Editing a minibinder against ThiS

The target is the bacterial sulfur carrier protein ThiS: MRRGRRRVGAVIKIVVNGKDTEIEGFQSVFGLLDCLNINPLQVAVAINGEVLPRDSWAQTEIRAGDTLEIVRAVGGG

The starting design is an 81-residue minibinder: SRKEKLKKFKKFAYKLFKILPKKDAKELKKALSKAKNNEDLLEFAARVRAFVREEGKSTGDEEVYQKWIDRLDDLLEEVFR

The two are predicted to dock like this:
Amino acid sequence: MRRGRRRVGAVIKIVVNGKDTEIEGFQSVFGLLDCLNINPLQVAVAINGEVLPRDSWAQTEIRAGDTLEIVRAVGGG
Amino acid sequence: SRKEKLKKFKKFAYKLFKILPKKDAKELKKALSKAKNNEDLLEFAARVRAFVREEGKSTGDEEVYQKWIDRLDDLLEEVFR
Repeated sequence: MRRGRRRVGAVIKIVVNGKDTEIEGFQSVFGLLDCLNINPLQVAVAINGEVLPRDSWAQTEIRAGDTLEIVRAVGGG
Repeated sequence: SRKEKLKKFKKFAYKLFKILPKKDAKELKKALSKAKNNEDLLEFAARVRAFVREEGKSTGDEEVYQKWIDRLDDLLEEVFR
């Protein structure tokens, strides 16, 4: 361990859209969307059964065991 | 047309509510009746998926309940097209 960095790099296990997913710890909702390559525009997020308003995404940390539903406004055309 | 796609989405949503506990269905019916824009529909769908997925876990029929989610998602995509 070269660099004493605290919890950086720790992996946590969550469920996204029903699928087991591993991400680095200490991610906000925005961080998660970036990790998943999801455009944060035109999406809705629910965490553990509750819709999370967009104004809360930056300060909401994803924790191990969280279950998320991410719904995207993707149309065919 | 968007109006036809939205009607189809809502009709399917009412069928979906029947596989959920009555309290959850009542809450979702109210949310759907108040949805006015795409953001409301997205939030509605996210809440529905959470309830349906939890019910699938509770009954042990996760694959069946996933099919309901997939169809809801398809119909919602048609509304946004």

No experiment backs the structures or outcomes described here; all are computed predictions.

1. The first mutant combines L42Y in helix 3 with E77V in helix 4, and predicted affinity falls sharply. In the starting design, binder Leu42 packs against target Gln42, Val43, Val71, Arg72 and Ala73, while binder Glu77 rests on target Val74. The mutant cannot be placed on the target with any confidence. A tyrosine ring may be too bulky for the leucine's spot, but the two edits cannot be judged separately here. Neither is kept.

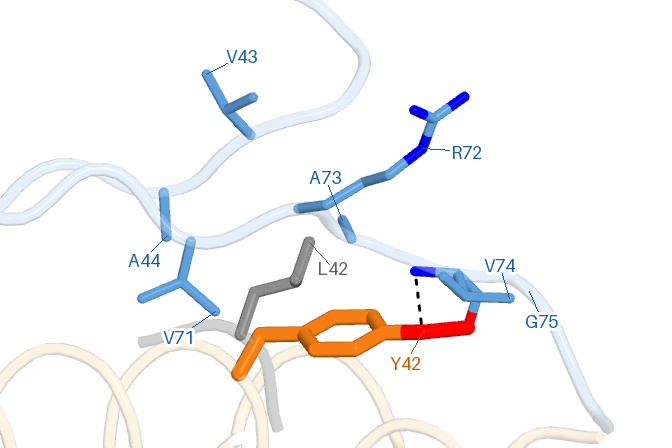
L42Y beside target Val43, Val71, Arg72 and Ala73, with the old side chain in gray, the new one in orange and target residues in blue. In every panel, a dashed line is a polar contact in that particular model; a bond that most other predictions lack is treated as absent in the text.

2. With L76Q, in helix 4, the modelled interface deteriorates badly. Binder Leu76 only grazes target Val71, whereas glutamine hydrogen-bonds to the backbone of target Arg72. Binder Ala46 also comes to rest on Val71, but binder Arg49 loses its hydrogen bond to the backbone of target Ile70. That trade hardly explains so large a drop; perhaps the leucine helps hold the binder's own helices together. Leu76 stays.

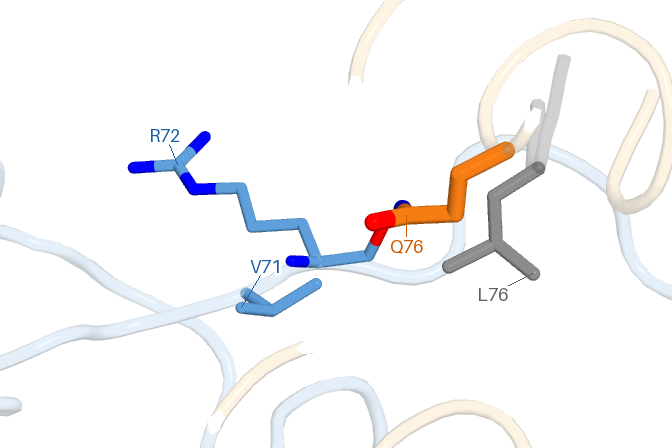
L76Q with target Val71 and Arg72.

3. D61K reverses a charge in a binder loop, and predicted affinity holds about level. Neither aspartate nor lysine keeps up any contact with the target, which probably explains the indifference. Binder Ala45 slips off target Val71 at no apparent cost. The starting design remains the best design so far.

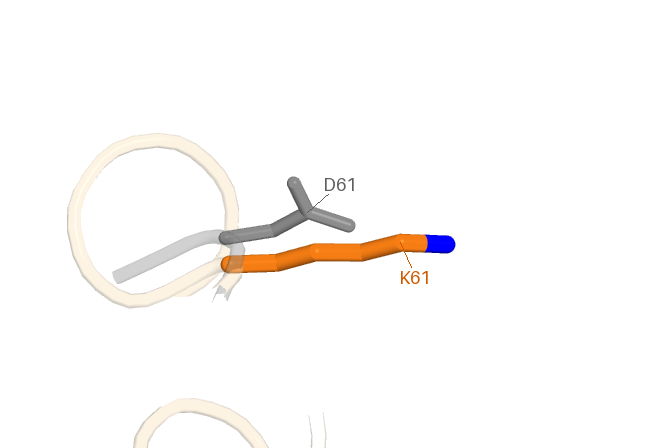
D61K, with no target residue near enough to draw.

4. A50T, in helix 3, brings a steep fall in predicted affinity. Binder Ala50 just brushes target Gly49 and Glu69. Threonine packs against Gly49, and binder Arg53 gains a hydrogen bond to the backbone of target Asn17, so the contacts alone do not account for the loss. A larger side chain may crowd this close approach, and threonine is also a poorer helix former than alanine. The edit is dropped.

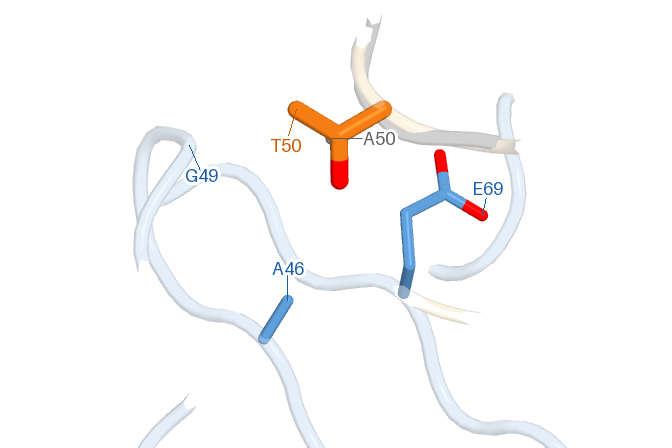
A50T near target Ala46, Gly49 and Glu69.

5. R49Q and R53V go into helix 3 together, and the modelled interface deteriorates severely. Both binder arginines form salt bridges with target Glu69 and pack against it. Arg49 also lies on target Val71 and hydrogen-bonds to Asn17 and the Ile70 backbone, while Arg53 lies against target Asn17 and Gly18. Without them, no reliable binding arrangement emerges. Stripping both positive charges from around Glu69 is a plausible cause, though this mutant cannot say which arginine matters more. Both edits are discarded.

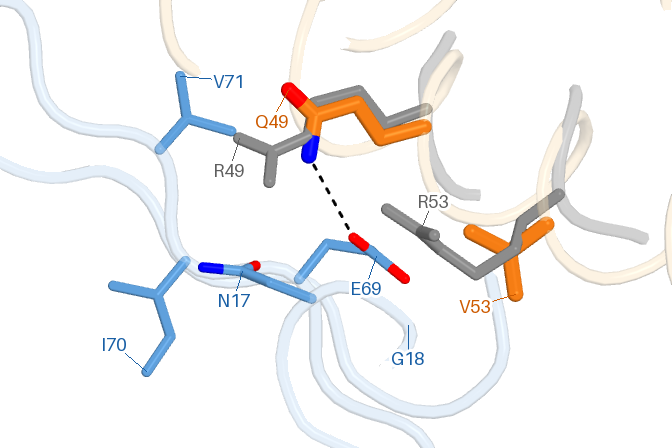
R49Q and R53V with target Asn17, Gly18, Glu69, Ile70 and Val71.

6. Predicted affinity rises with V64K, in helix 4. Neither the valine nor the lysine has a lasting contact with the target, so the interface offers no direct explanation. Lysine favors helices more than valine does and is comfortable in water, so it may steady the binder itself. This mutant becomes the best design so far.

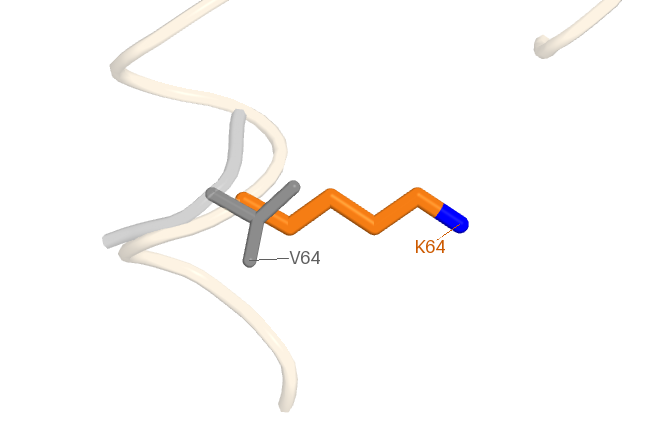
V64K, which has no target residue within drawing range.

7. The next mutant pairs E43D with R53K, both in helix 3, and predicted affinity falls a long way. In the best design so far, binder Glu43 packs on target Ala44 and Val51, and binder Arg53 lies against target Asn17 and Gly18 while pairing with Glu69. The mutant's position on the target is left uncertain. Each edit preserves charge but shortens the side chain, which suggests that reach or shape matters at one or both positions. Neither is carried forward.

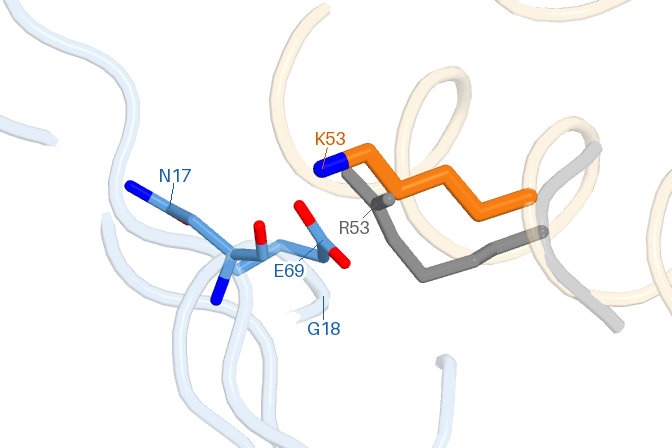
R53K facing target Asn17, Gly18 and Glu69.

8. A50M and F51Y enlarge neighboring residues in helix 3, and the modelled interface deteriorates markedly. Where binder Ala50 hardly reaches the target, methionine spreads over target Ala46, Ile47, Asn48, Gly49, Thr67 and Glu69. Binder Phe51 skims Gly49, while tyrosine has no consistent target contact. Elsewhere, binder Glu39 gains a salt bridge to target Arg54, and binder Arg53 packs on Glu69. These added contacts do not explain the decline. Crowding at position 50 would fit the A50T result, but the tyrosine could also be responsible. Both edits are dropped.

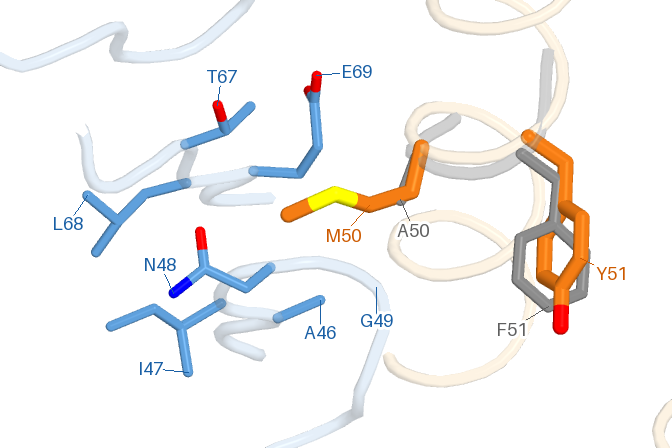
A50M and F51Y near target Ala46, Ile47, Asn48, Gly49, Thr67 and Glu69.

9. L42A trims a side chain in helix 3, leaving predicted affinity essentially unchanged. Binder Leu42 covers target Gln42, Val43, Val71 and Arg72; alanine reaches only Val71 and Ala73. Binder Ala45 leaves Val71, while binder Glu39 pairs with target Arg54 and binder Arg53 packs on target Glu69. Either the leucine's bulk is dispensable or these small shifts make up for it. With nothing gained, Leu42 stays.

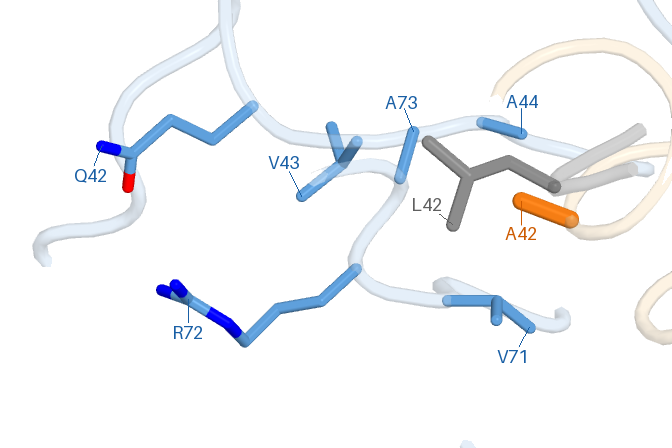
L42A with target Gln42, Val43, Val71, Arg72 and Ala73.

10. Under R53D, in helix 3, predicted affinity falls drastically. Binder Arg53 supplies a salt bridge to target Glu69 and packing against Asn17 and Gly18, and the aspartate mutant finds no dependable placement on the target. Aspartate is much shorter and would set a negative charge opposite Glu69, probably replacing attraction with repulsion. The edit is rejected.

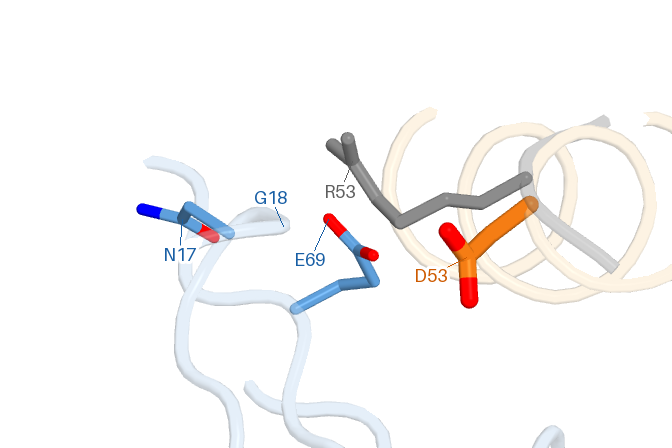
R53D overlaid on the earlier design's pose, with target Asn17, Gly18 and Glu69.

11. The same position takes R53H, and the modelled interface deteriorates substantially. Histidine does hydrogen-bond to target Glu69, but the arginine's salt bridge and its packing on target Asn17 and Gly18 are gone. A shorter, mostly neutral side chain seems able to do only part of the job. The binder keeps Arg53.

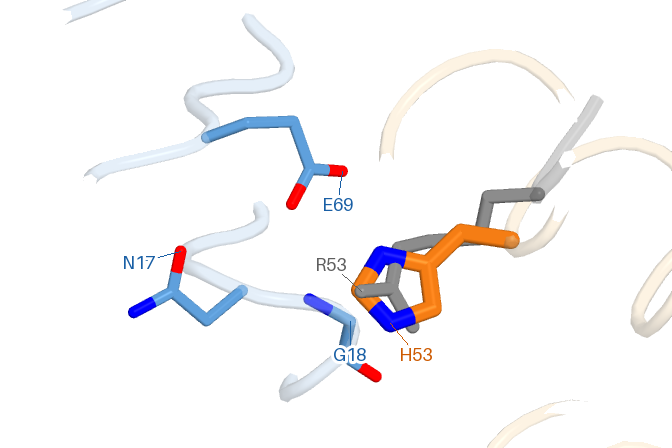
R53H alongside target Asn17, Gly18 and Glu69.

12. L42H, in helix 3, produces a large fall in predicted affinity. The leucine's packing on target Gln42, Val43, Val71 and Arg72 gives way to a complex that cannot be modelled with confidence. Since alanine is tolerated here, lost leucine contacts are unlikely to be the whole cause. More probably, a rigid, polar ring fits poorly against the target's valines. The edit is not kept.

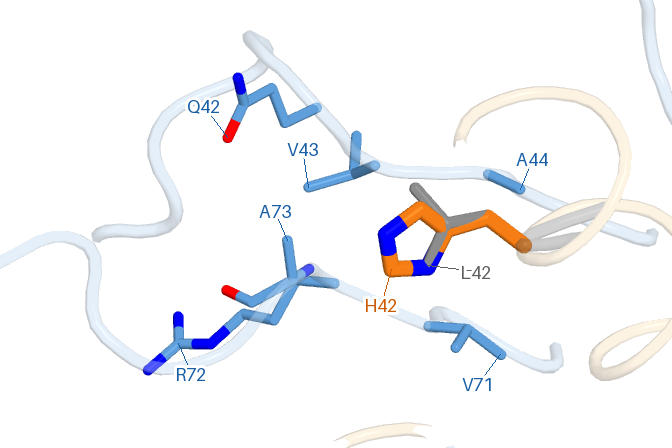
L42H superimposed on the earlier design's pose, among target Gln42, Val43, Val71, Arg72 and Ala73.

13. With E77Q, in helix 4, the modelled interface improves. In the best design so far, binder Glu77 has no persistent contact with the target. Glutamine packs on target Val74 and hydrogen-bonds to the backbone of both Arg72 and Val74. The two side chains are nearly the same size, but an amide can donate hydrogen bonds to backbone carbonyls, which a charged carboxylate cannot. That likely suits the exposed backbone near the target's C-terminus. The edit joins V64K in the best design so far.

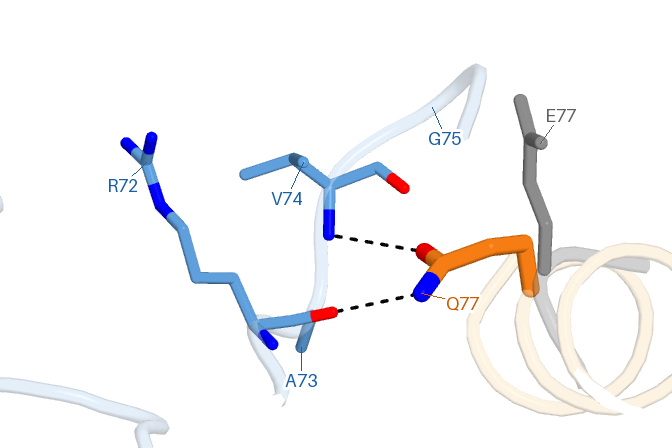
E77Q next to target Arg72, Ala73, Val74 and Gly75.

14. L42F is next, in helix 3, and predicted affinity falls heavily. Phenylalanine packs on target Val71 and Ala73 but gives up the leucine's contacts with Gln42, Val43 and Arg72. Helix 4 is affected too: binder Gln77 loses its hydrogen bond to the backbone of target Val74, and binder Phe80 comes off Ala73. Alanine touches the same target residues without the penalty, so the ring's bulk may be pushing the target's tail away from helix 4. Leu42 is retained.

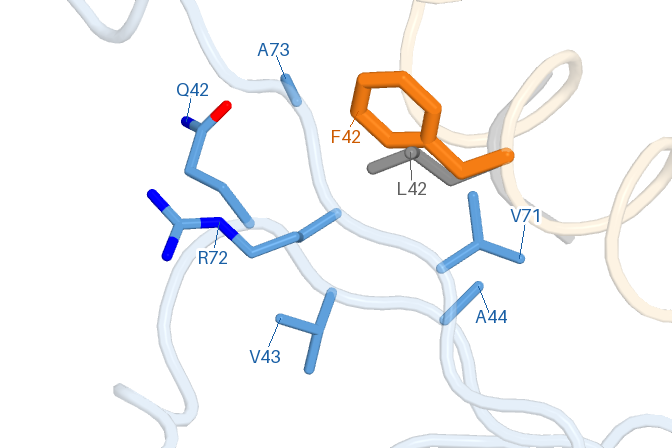
L42F among target Gln42, Val43, Val71, Arg72 and Ala73.

15. D74S, in helix 4, makes no real difference to predicted affinity. Binder position 74 stays out of regular contact with the target as either aspartate or serine, so its charge appears to matter little. The best design so far is unchanged.

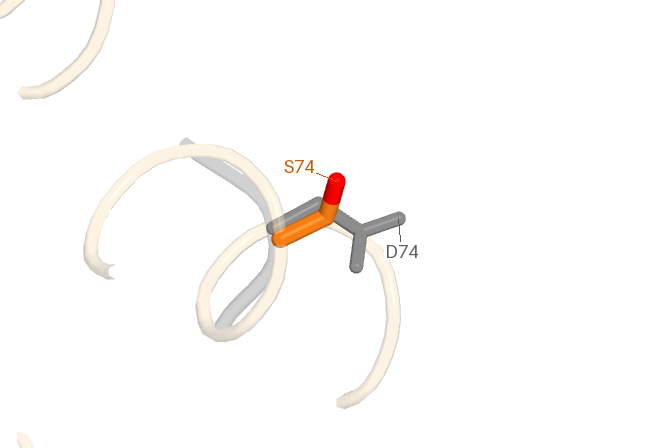
D74S, with no target residue close enough to appear.

16. When R53S goes into helix 3, the modelled interface deteriorates greatly. Binder Arg53 now packs on target Asn17, Gly18 and Glu69 and forms its salt bridge with Glu69. Serine makes only glancing contact with that glutamate. It brings no repelling charge, so simply losing the arginine's reach and charge seems enough to do the damage. The edit is discarded.

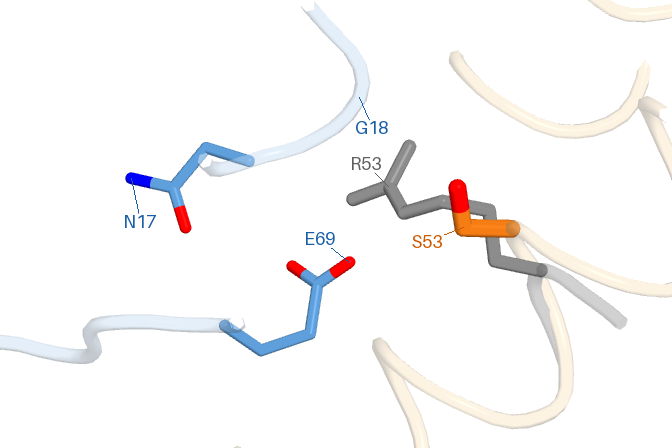
R53S opposite target Asn17, Gly18 and Glu69.

17. R53K is now tried alone, and predicted affinity falls steeply. The arginine's salt bridge to target Glu69 and its packing around Asn17 and Gly18 are replaced by no trustworthy arrangement at all. Positive charge is evidently not sufficient. Arginine's longer side chain ends in a flat guanidinium group, which can probably lie against the target loop and engage Glu69 at once in a way lysine cannot. This edit could by itself account for mutant 7, leaving the effect of E43D unknown. Arg53 stays.

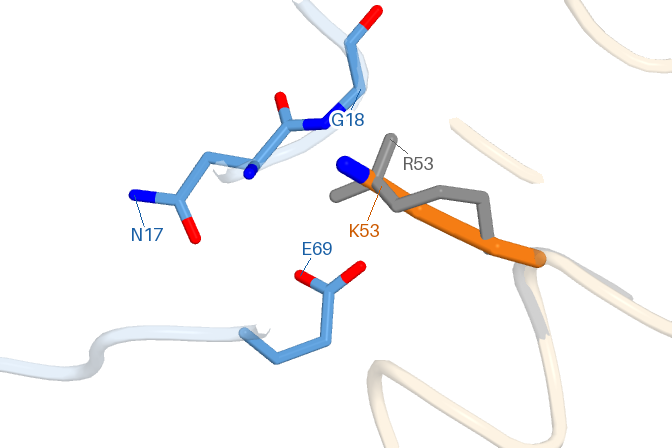
R53K with target Asn17, Gly18 and Glu69.

18. R47L and R49S are made together in helix 3, and predicted affinity rises. Binder Leu47 packs on target Val51 as the arginine did, offering a wholly nonpolar partner to a nonpolar residue. Binder Ser49 still packs on target Glu69 but gives up the arginine's salt bridge, its hydrogen bond to Asn17 and its packing on Val71. Meanwhile, binder Ala46 settles onto Val71, and binder Arg53 gains a hydrogen bond to the Asn17 backbone. The leucine may be a better match, or the serine may let the helix sit closer; neither is tested alone. Both edits enter the best design so far.

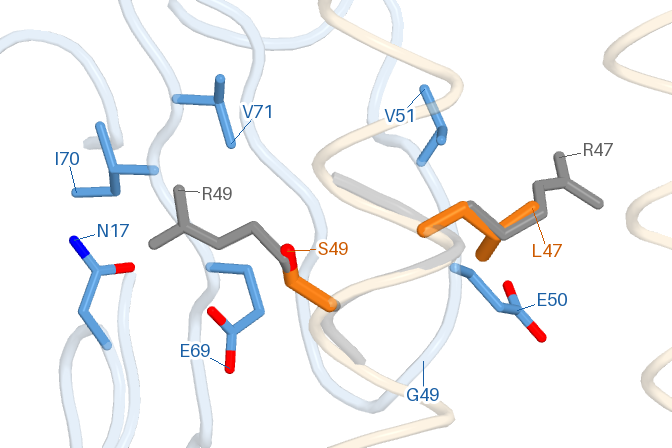
R47L and R49S with target Asn17, Val51, Glu69, Ile70 and Val71.

19. After E39Q, in helix 3, predicted affinity stays about where it was. Binder Glu39 is only in marginal contact with target Arg54, while glutamine hydrogen-bonds to the backbone of target Val43. The new bond may merely offset a weak charge attraction, or add little over hydrogen bonding to water. The edit is not carried forward.

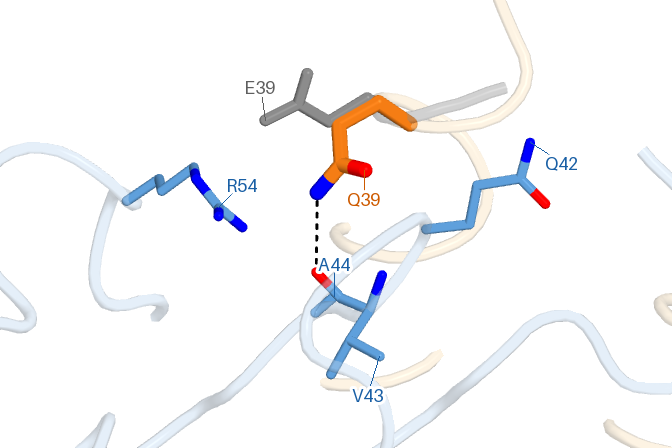
E39Q near target Gln42, Val43, Ala44 and Arg54.

The overall best is mutant 18, which carries R47L, R49S, V64K and E77Q. Its predicted affinity is far above that of the starting design, and its interface is modelled with confidence.

The final sequence is: SRKEKLKKFKKFAYKLFKILPKKDAKELKKALSKAKNNEDLLEFAALVSAFVREEGKSTGDEEKYQKWIDRLDDLLQEVFR

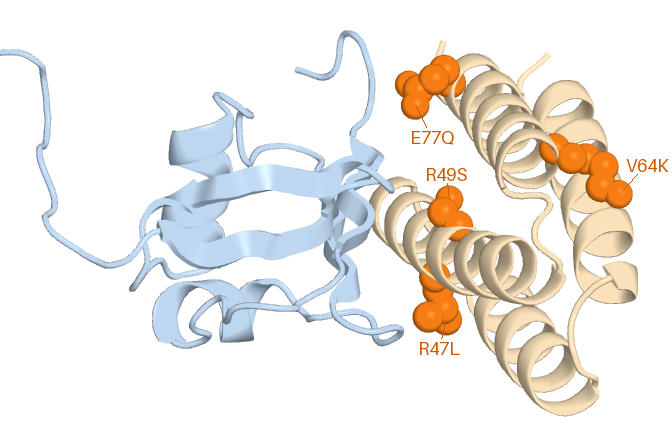
The whole final complex, with the target in pale blue, the binder in pale orange and the side chains that differ from the start as orange spheres.

For this target, the predictions favor a helix laid across the ThiS strands, with arginine at binder position 53. Arg53 forms a salt bridge with target Glu69, packs on Asn17 and Gly18, and hydrogen-bonds to the Asn17 backbone. Lysine, histidine, serine and aspartate are all poor substitutes. A second arginine at position 49 is unnecessary, at least when Ser49 comes with Leu47.

Along the rest of helix 3, the predictions favor compact packing. Binder Leu42, Ala45 and Ala46 cover target Val71, while binder Glu43 and Leu47 meet target Val51. Position 42 accepts leucine or alanine, and rings are best avoided there. Position 50, facing target Gly49, is safest left as alanine.

In helix 4, the favored residues are glutamine at 77, which hydrogen-bonds to the backbone of target Arg72 and Val74, and leucine over glutamine at 76. Binder Phe80 rests on target Ala73, though it is never varied. Away from the interface, lysine is favored over valine at 64, while the edits tried at 61 and 74 make little difference. Extra contacts alone are a poor guide, since several mutants gain hydrogen bonds or packing while their predicted affinity stays level or falls.